Client: The target is a host attachment protein from Phenylobacterium: MTDRIETLVILADGVQARGLAEHRRHGPLAELASWSLKADEHDRHWARRHGGTVNDRMGYGRDNVLEAPPAEAAEKRFLEGVAERINRSAAAGEFEKLVLMAPPRALGVLRHALKPAVSRRIEVTDDHERIKASAEDVRLILRDLRIPER

The starting nanobody is: EVQLVESGGGLVQPGRSLTLSCAASGFDSYRNVIGWYRQAPGKQRELVAAIIFGLIIDADSVKGRFTISRDNAKNSIYLQMNSLRPEDTALYYCAKDKDFFLDITSPESYDYWGQGTQVTVSS

Co-folded model of the target and the binder:
Amino acid sequence: MTDRIETLVILADGVQARGLAEHRRHGPLAELASWSLKADEHDRHWARRHGGTVNDRMGYGRDNVLEAPPAEAAEKRFLEGVAERINRSAAAGEFEKLVLMAPPRALGVLRHALKPAVSRRIEVTDDHERIKASAEDVRLILRDLRIPER
Amino acid sequence: EVQLVESGGGLVQPGRSLTLSCAASGFDSYRNVIGWYRQAPGKQRELVAAIIFGLIIDADSVKGRFTISRDNAKNSIYLQMNSLRPEDTALYYCAKDKDFFLDITSPESYDYWGQGTQVTVSS
């Protein structure tokens, strides 16, 4: 019924994620529709609207930006949800190896929330935001990550 | 007892909007995958959208037109359907996953289904 994925490639930032399957090493990456994940509409709205924190007061017409509490907490909740789904997928035997591509802070949240057994399946990580990359671009990035230095 | 009750279906003209509701009881809907599926006559059930932990999955066939959301206080899940087309005509179901199966695109991953609410889009 379900083919086991050789390598599950997860692309994430704080508000969305994508999953791609490598069914054989160095083969093409297939986009997984069931891994096309978005933060809840409310949380996406906050993250998109507020790129930073300015906190002296809330007000219009001043150098203060209206800041909702806390875009970072919403992004953390989203990324913890992604990690929990990875943990469940691993427990169900759906993939052998894991590759994570995400900005450094997102990668940190993911690594912290993954169970030890799942972390041991991580083949390589990339600390860049790749959420908009094509599947072919991701394949090329993954190929380059796998080239040994020695 | 786990129950899922859909409502909000009806007959609408193309280009109009509807909101479907799924009232959930007997479980915490936040910790389960809740999916909206639809089945047109002669077709297989297909996933429209799903939500788990605040993660949302949308089917390509309805991308940009339908929005799933959750009201945790009411333990209810909604499907806002905009820009409706005749091909959206179907019986719409909400469903709750089995707690240990994560293939959310497969109907077999769901152990409870509502009775469905009919949406008919016609001129």

How does it sit?

Consultant: Every structure and binding effect here is a computer prediction, not a measurement. Numbering is sequential along each chain. In the binder's CDR2 loop, Leu55 rests against target Leu37, Phe78, Gly81 and Val82, and Phe53 lies on target Glu84 and Arg88. Binder Gly54 and Ile56 pair with the backbone of target Asp40 and Lys38. CDR3 touches target Ser34, and CDR1 places Arg31 near target Arg88.

Client: Do Ile56Tyr and Asp99Trp leave binding unchanged?

Consultant: No, predicted binding goes down. Binder Ile56 packs against target Lys38 and Asp40, while binder Asp99 has no steady partner. The variant has no reliable pose, so poor accommodation of the bulky rings is only a guess.

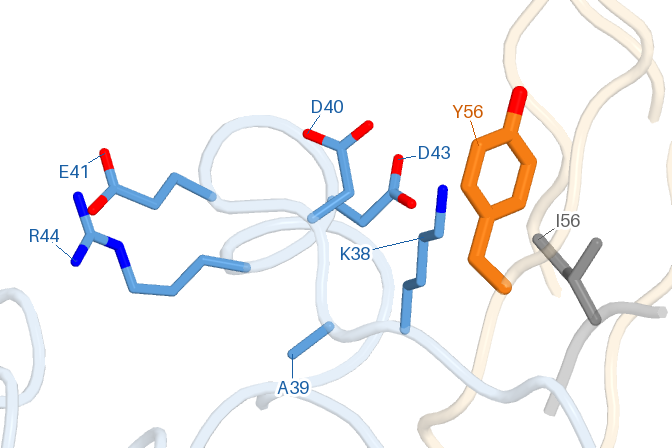
Ile56Tyr near target Lys38 and Asp40, with the old side chain gray, the new one orange and target residues blue. Only one of the repeated predictions is pictured each time, with dashes for its possible hydrogen bonds; the text follows the consensus of the predictions, so the two can differ.

Client: Is the Ile57Thr and Leu102Thr variant predicted to strengthen or weaken binding?

Consultant: To weaken it, so the start remains the current lead. Binder Ile57 rests on target Leu37, and Leu102 in CDR3 grazes target Arg85, Ser89 and Glu94. Smaller, polar threonines may sacrifice hydrophobic contact, though their placement is uncertain.

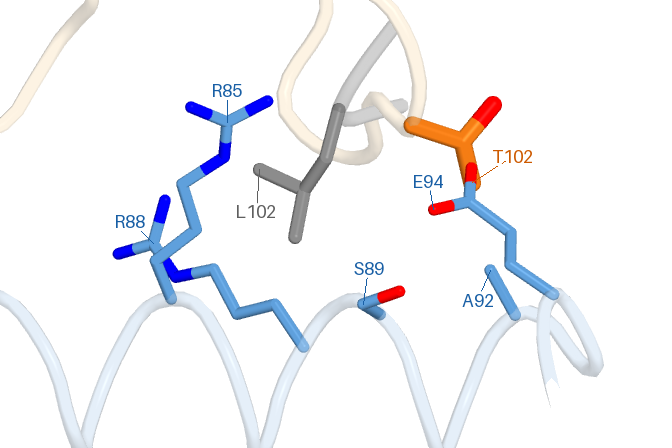
Leu102Thr, laid onto the earlier pose, near target Arg85, Ser89 and Glu94.

Client: How would Gly54Asn and Glu108Gly change the interaction?

Consultant: They are predicted to strengthen it greatly, and this becomes the current lead. Binder position 54 trades its backbone bond with target Asp40 for a hydrogen bond to the backbone of target Arg77, and binder Leu55 gains contact with target Arg85. An amide side chain plausibly reaches where glycine cannot. Binder position 108 has no steady contact either way, but its contribution can't be separated.

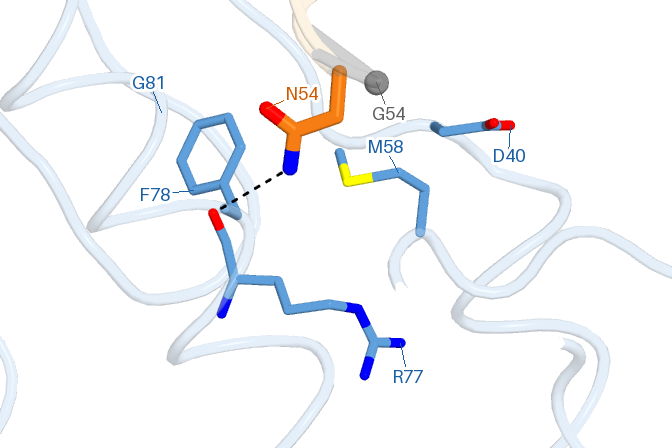
Gly54Asn near target Asp40 and Arg77.

Client: Does binding stay the same with Phe53Pro and Ile57His?

Consultant: No, computed binding falls sharply. In the current lead, Phe53 covers target Glu84 and Arg85, and Ile57 meets target Ser34 and Leu37. No dependable pose emerges. Proline removes the aromatic ring and restricts the backbone, while histidine adds polarity; either could unsettle CDR2.

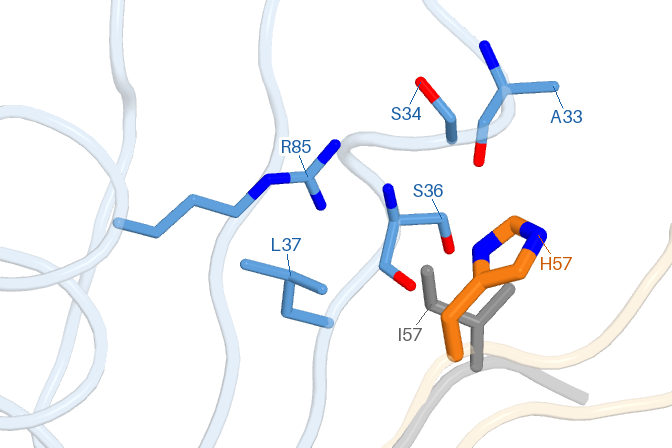
Ile57His near target Ser34 and Leu37.

Client: Should Asn54Asp with Phe101Gly strengthen or weaken binding?

Consultant: The prediction is weaker binding. Binder Asp54 still touches target Arg77 but loses the hydrogen bond to it, pairing with target Asp40's backbone and approaching the negative Asp43, which may repel it. Binder Gly101 loses a backbone bond to target Glu94, and binder Leu102 lets go of target Ile5 and Ser34. Either substitution could be responsible.

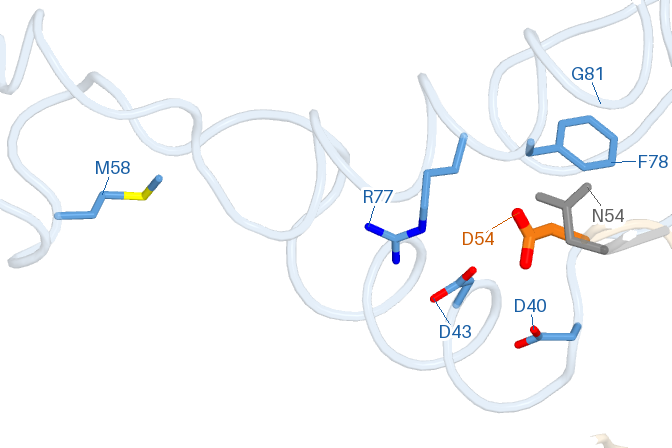
Asn54Asp near target Asp40, Asp43 and Arg77.

Client: What would Tyr30Phe and Phe53Ala do to the interaction?

Consultant: They would weaken it greatly in the model. Binder Tyr30 has no steady contact in the current lead, whereas alanine removes the ring lying on target Glu84 and Arg85. That loss seems the likelier cause, but the variant cannot be placed reliably.

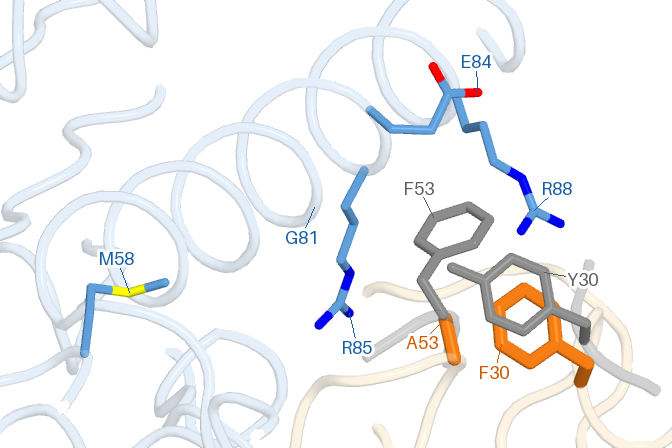
Phe53Ala and Tyr30Phe, with target Glu84, Arg85 and Arg88.

Client: Do Asn54Gly and Asp99Thr leave binding as it is?

Consultant: No, predicted binding drops steeply. Binder Gly54 returns to target Asp40, giving up the bond to Arg77, and binder Leu55 loses target Arg85. The current lead's Asp99 also forms a salt bridge with target Arg88, which neutral threonine cannot replace. Both losses may matter.

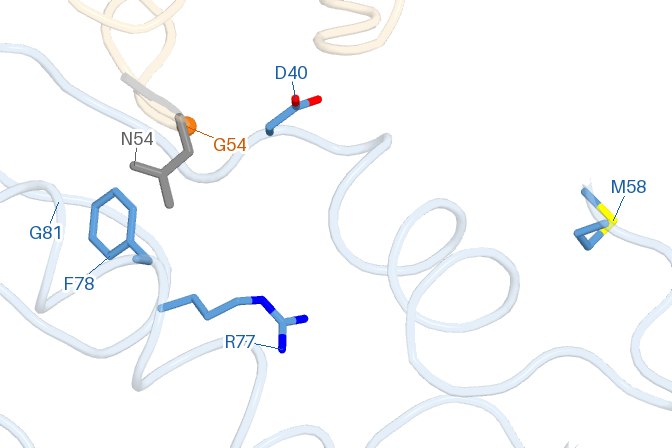
Asn54Gly near target Asp40 and Arg77.

Client: Is Asn54Gln with Leu55Phe expected to bind more strongly or more weakly?

Consultant: The expectation is far weaker binding, with no trustworthy pose. Binder Leu55 fits among target Leu37, Phe78, Gly81, Val82 and Arg85, where phenylalanine may be too large. Glutamine's extra carbon could also misplace the amide that bonds to target Arg77.

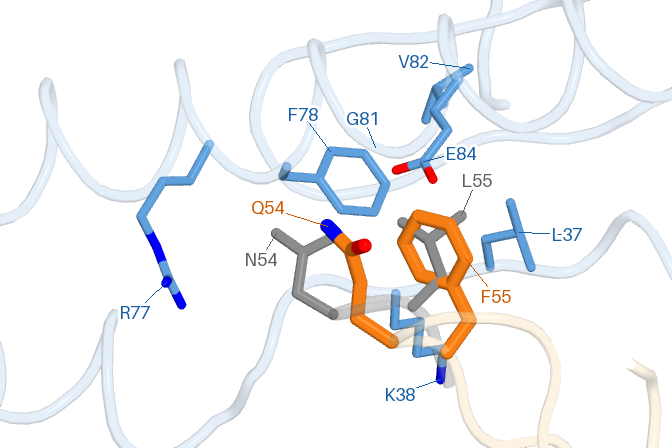
Leu55Phe and Asn54Gln near target Leu37, Arg77, Phe78 and Val82.

Client: How would Ile56Leu and Phe100Leu affect the interaction?

Consultant: They likely wouldn't change it, by prediction, and neither is kept. Binder Leu56 preserves the backbone bond with target Lys38 and the packing against Asp40, adding target Ala39. Binder position 100 only skims the target with either side chain. Both appear to tolerate these hydrophobic swaps.

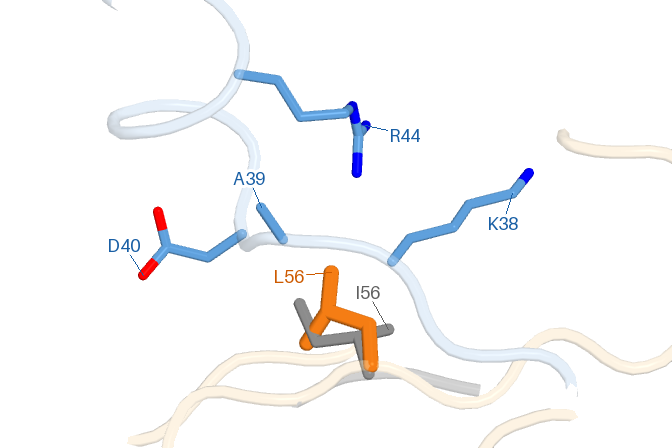
Ile56Leu near target Lys38, Ala39 and Asp40.

Client: Is binding unchanged by Phe53Asn and Thr105Lys?

Consultant: No, modelled binding is much weaker, and the pose is unresolved. Asparagine lacks the broad face that binder Phe53 lays on target Glu84 and Arg85, while lysine puts a long, charged chain where binder Thr105 meets target Ala33. Proline, alanine and asparagine at binder position 53 all accompany large losses, suggesting the ring matters, though each has a companion substitution.

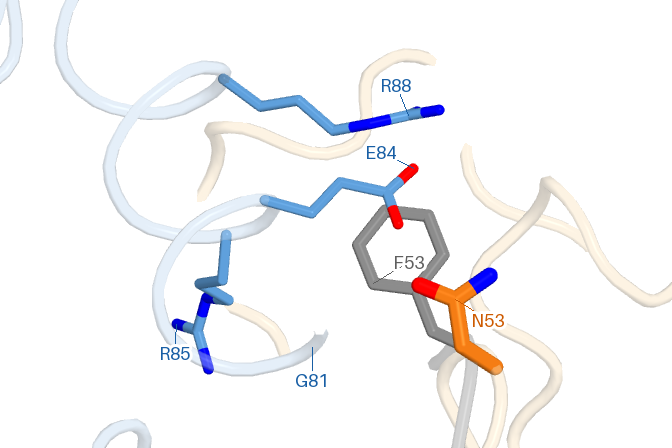
Phe53Asn near target Glu84 and Arg85.

Client: Would Ile56Leu with Ile104Arg strengthen or weaken binding?

Consultant: It is predicted to weaken it. Binder Leu56 keeps its backbone bond with target Lys38. Binder Ile104 packs against and hydrogen-bonds to target Ser34, but arginine merely brushes it, and binder Leu102 loses its bond there too. Since Ile56Leu is tolerated alongside Phe100Leu, suspicion falls on the arginine disturbing CDR3.

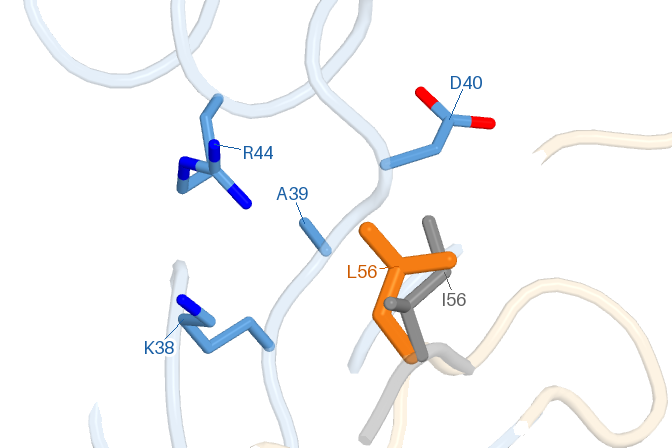
Ile56Leu beside target Lys38 and Asp40.

Client: How would Arg31Glu and Phe101Gly change things?

Consultant: They would strengthen predicted binding, and both enter the current lead. Binder Arg31 sits close to the likewise positive target Arg88, whereas glutamate forms a salt bridge with it. Binder Ile52 also gains contact with target Arg85. Gly101 again loses the binder's backbone bond to target Glu94, so relief of repulsion is the more plausible explanation, though it isn't isolated.

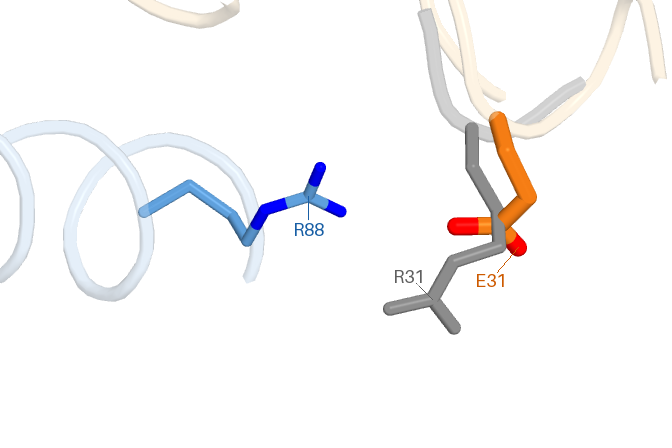
Arg31Glu beside target Arg88.

Client: Do Asp58Glu and Gly101Leu leave binding unchanged?

Consultant: Yes, computed binding is about the same, so the current lead stays. Either acid at binder position 58 forms a salt bridge with target Lys38, suggesting some latitude in length. Binder Leu101, like glycine, only grazes target Glu94.

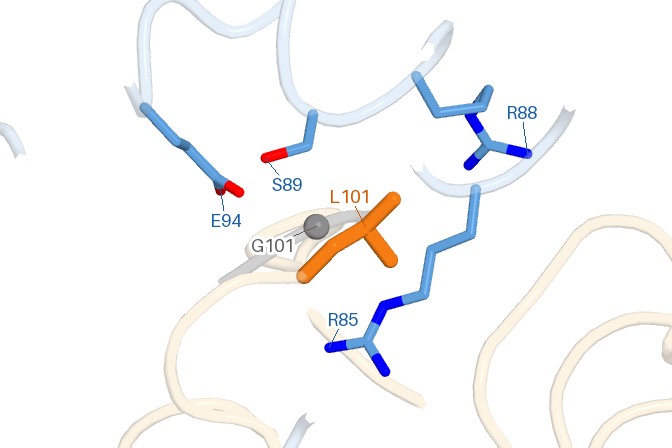
Gly101Leu near target Ser89 and Glu94.

Client: Is Gly101Leu with Ser109Asp predicted to strengthen or weaken binding?

Consultant: To strengthen it, and both are carried forward. Their own contacts don't explain why: binder Leu101 hardly reaches target Glu94, and binder Asp109 has no steady partner. Elsewhere, binder Tyr30, Glu31 and Asp58 gain hydrogen bonds to target Glu84, Arg88 and Ser36, respectively, while the Glu31 salt bridge and binder Ile57's contact with target Leu37 are among the losses. The benefit may be indirect.

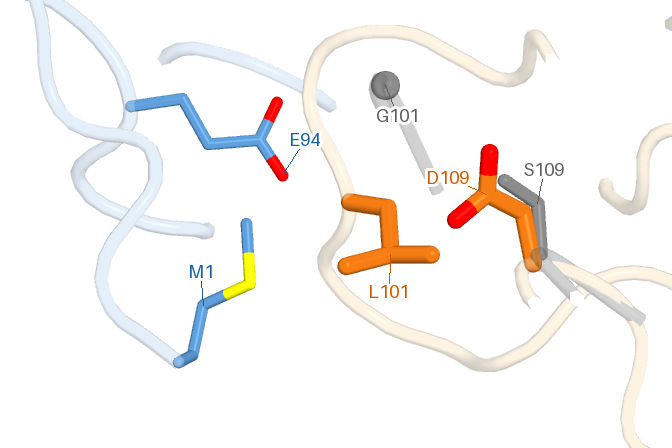
Gly101Leu and Ser109Asp, with the old binder laid onto the new pose and target Met1 and Glu94 shown.

Client: How would Ile57Tyr and Leu102Asp alter the interaction?

Consultant: They are expected to weaken it severely. Binder Leu102 now nestles against target Ile5, Leu32, Trp35 and Glu94, with a backbone bond to Trp35. Aspartate loses all this and brings a negative charge near Glu94, probably a poor match for that largely hydrophobic patch. Binder Tyr57 also gives up isoleucine's packing against target Ser34.

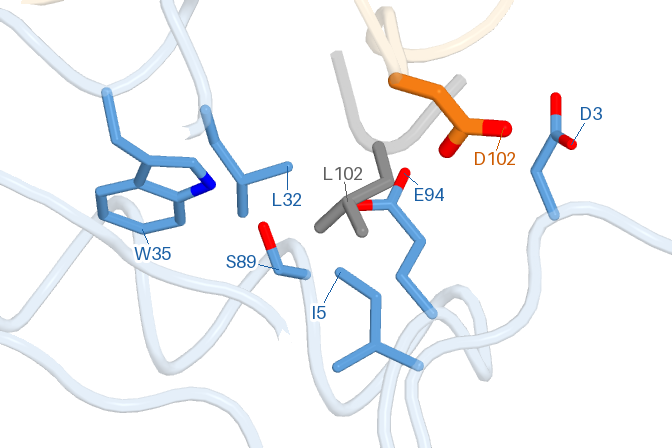
Leu102Asp near target Ile5, Leu32, Trp35 and Glu94.

Client: Does binding hold steady with Ile56Thr and Asp103Met?

Consultant: No, predicted binding falls a long way. Binder Asp103 hydrogen-bonds to the backbone of target Ala33 and Ser34 and to the Ser34 side chain. Methionine has no comparable polar group and makes only glancing contact. Binder Thr56 keeps its backbone bond with target Lys38 but no longer packs against it, so both substitutions may contribute.

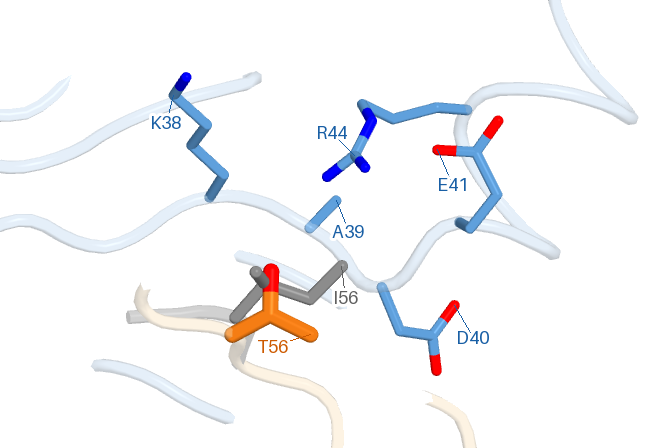
Ile56Thr near target Lys38 and Asp40.

Client: Should Glu31Ala and Phe100Met strengthen or weaken binding?

Consultant: Neither; predicted binding stays about the same, and they aren't adopted. Binder Ala31 retains the bond to target Arg88 through its backbone, and binder Met100 settles against target Ala92 without evident benefit. This suggests that removing the binder's Arg31 matters more than supplying an acid.

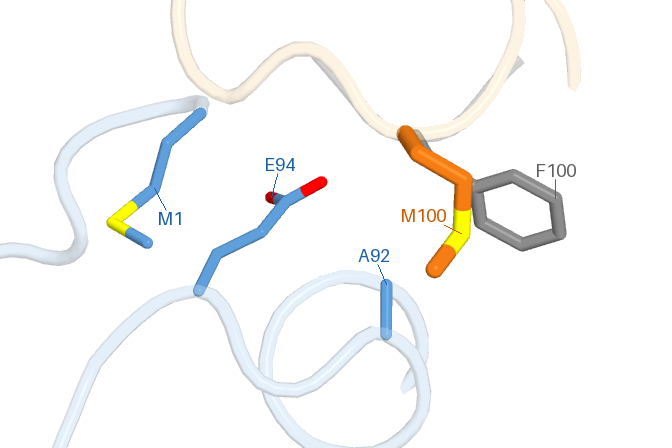
Phe100Met near target Ala92 and Glu94.

Client: How would Ile57Tyr and Asp58Ser change the interaction?

Consultant: They would greatly weaken it in the model, and the pose shifts. Binder Ser58 loses aspartate's salt bridge with target Lys38 and its backbone pairing with target Ser36. Binder Tyr57 only brushes the target, and binder Leu102 loses target Leu32 and its bond to Trp35. The missing charge may matter, but Ile57Tyr also fares badly alongside Leu102Asp, so serine can't take sole blame.

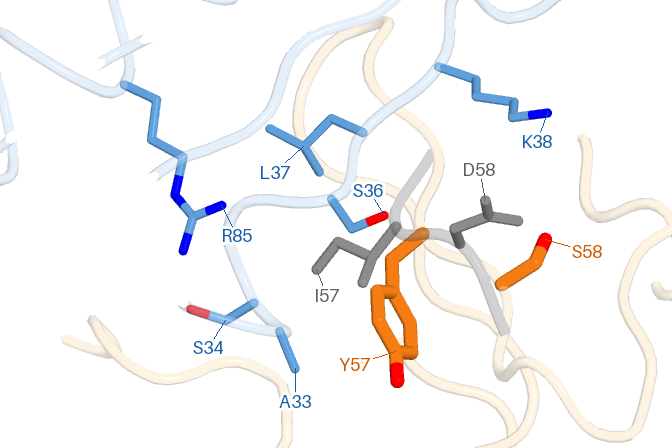
Ile57Tyr and Asp58Ser near target Ser34, Ser36 and Lys38.

Client: Which design comes out best overall?

Consultant: The one carrying Arg31Glu, Gly54Asn, Phe101Leu, Glu108Gly and Ser109Asp. It is predicted to bind far better than the start, with a confidently modelled interface.

Its sequence is: EVQLVESGGGLVQPGRSLTLSCAASGFDSYENVIGWYRQAPGKQRELVAAIIFNLIIDADSVKGRFTISRDNAKNSIYLQMNSLRPEDTALYYCAKDKDFLLDITSPGDYDYWGQGTQVTVSS

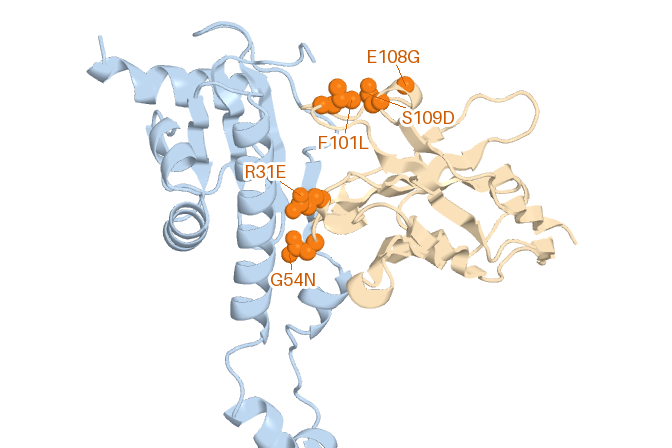
The whole final complex, with the target pale blue, the binder pale orange and side chains that differ from the start as orange spheres.

Client: What does this target want from a binder?

Consultant: The substitutions come in pairs, so individual preferences are inferences. In the binder's CDR2, the predictions favor an aromatic ring at 53 against the target helix bearing Glu84, Arg85 and Arg88, asparagine at 54 to reach target Arg77, and leucine at 55 among target Leu37, Phe78 and Val82. They also favor isoleucine or leucine at binder 56, isoleucine at 57 and an acid at 58, with backbone pairing along target Ser36 and Lys38.

In CDR3, they favor hydrophobic Leu102 against target Ile5, Leu32 and Trp35, with binder Asp103 and Ile104 holding target Ser34. In CDR1, Tyr30 bonds to target Glu84, and either glutamate or alanine serves at 31. Binder position 100 accepts several hydrophobic side chains.

On the binder, the predictions argue against positive charge at 31 or 104, negative charge at 54 or 102, aromatic replacements at 55 through 57, and giving up the ring at 53 or the acids at 58 and 103.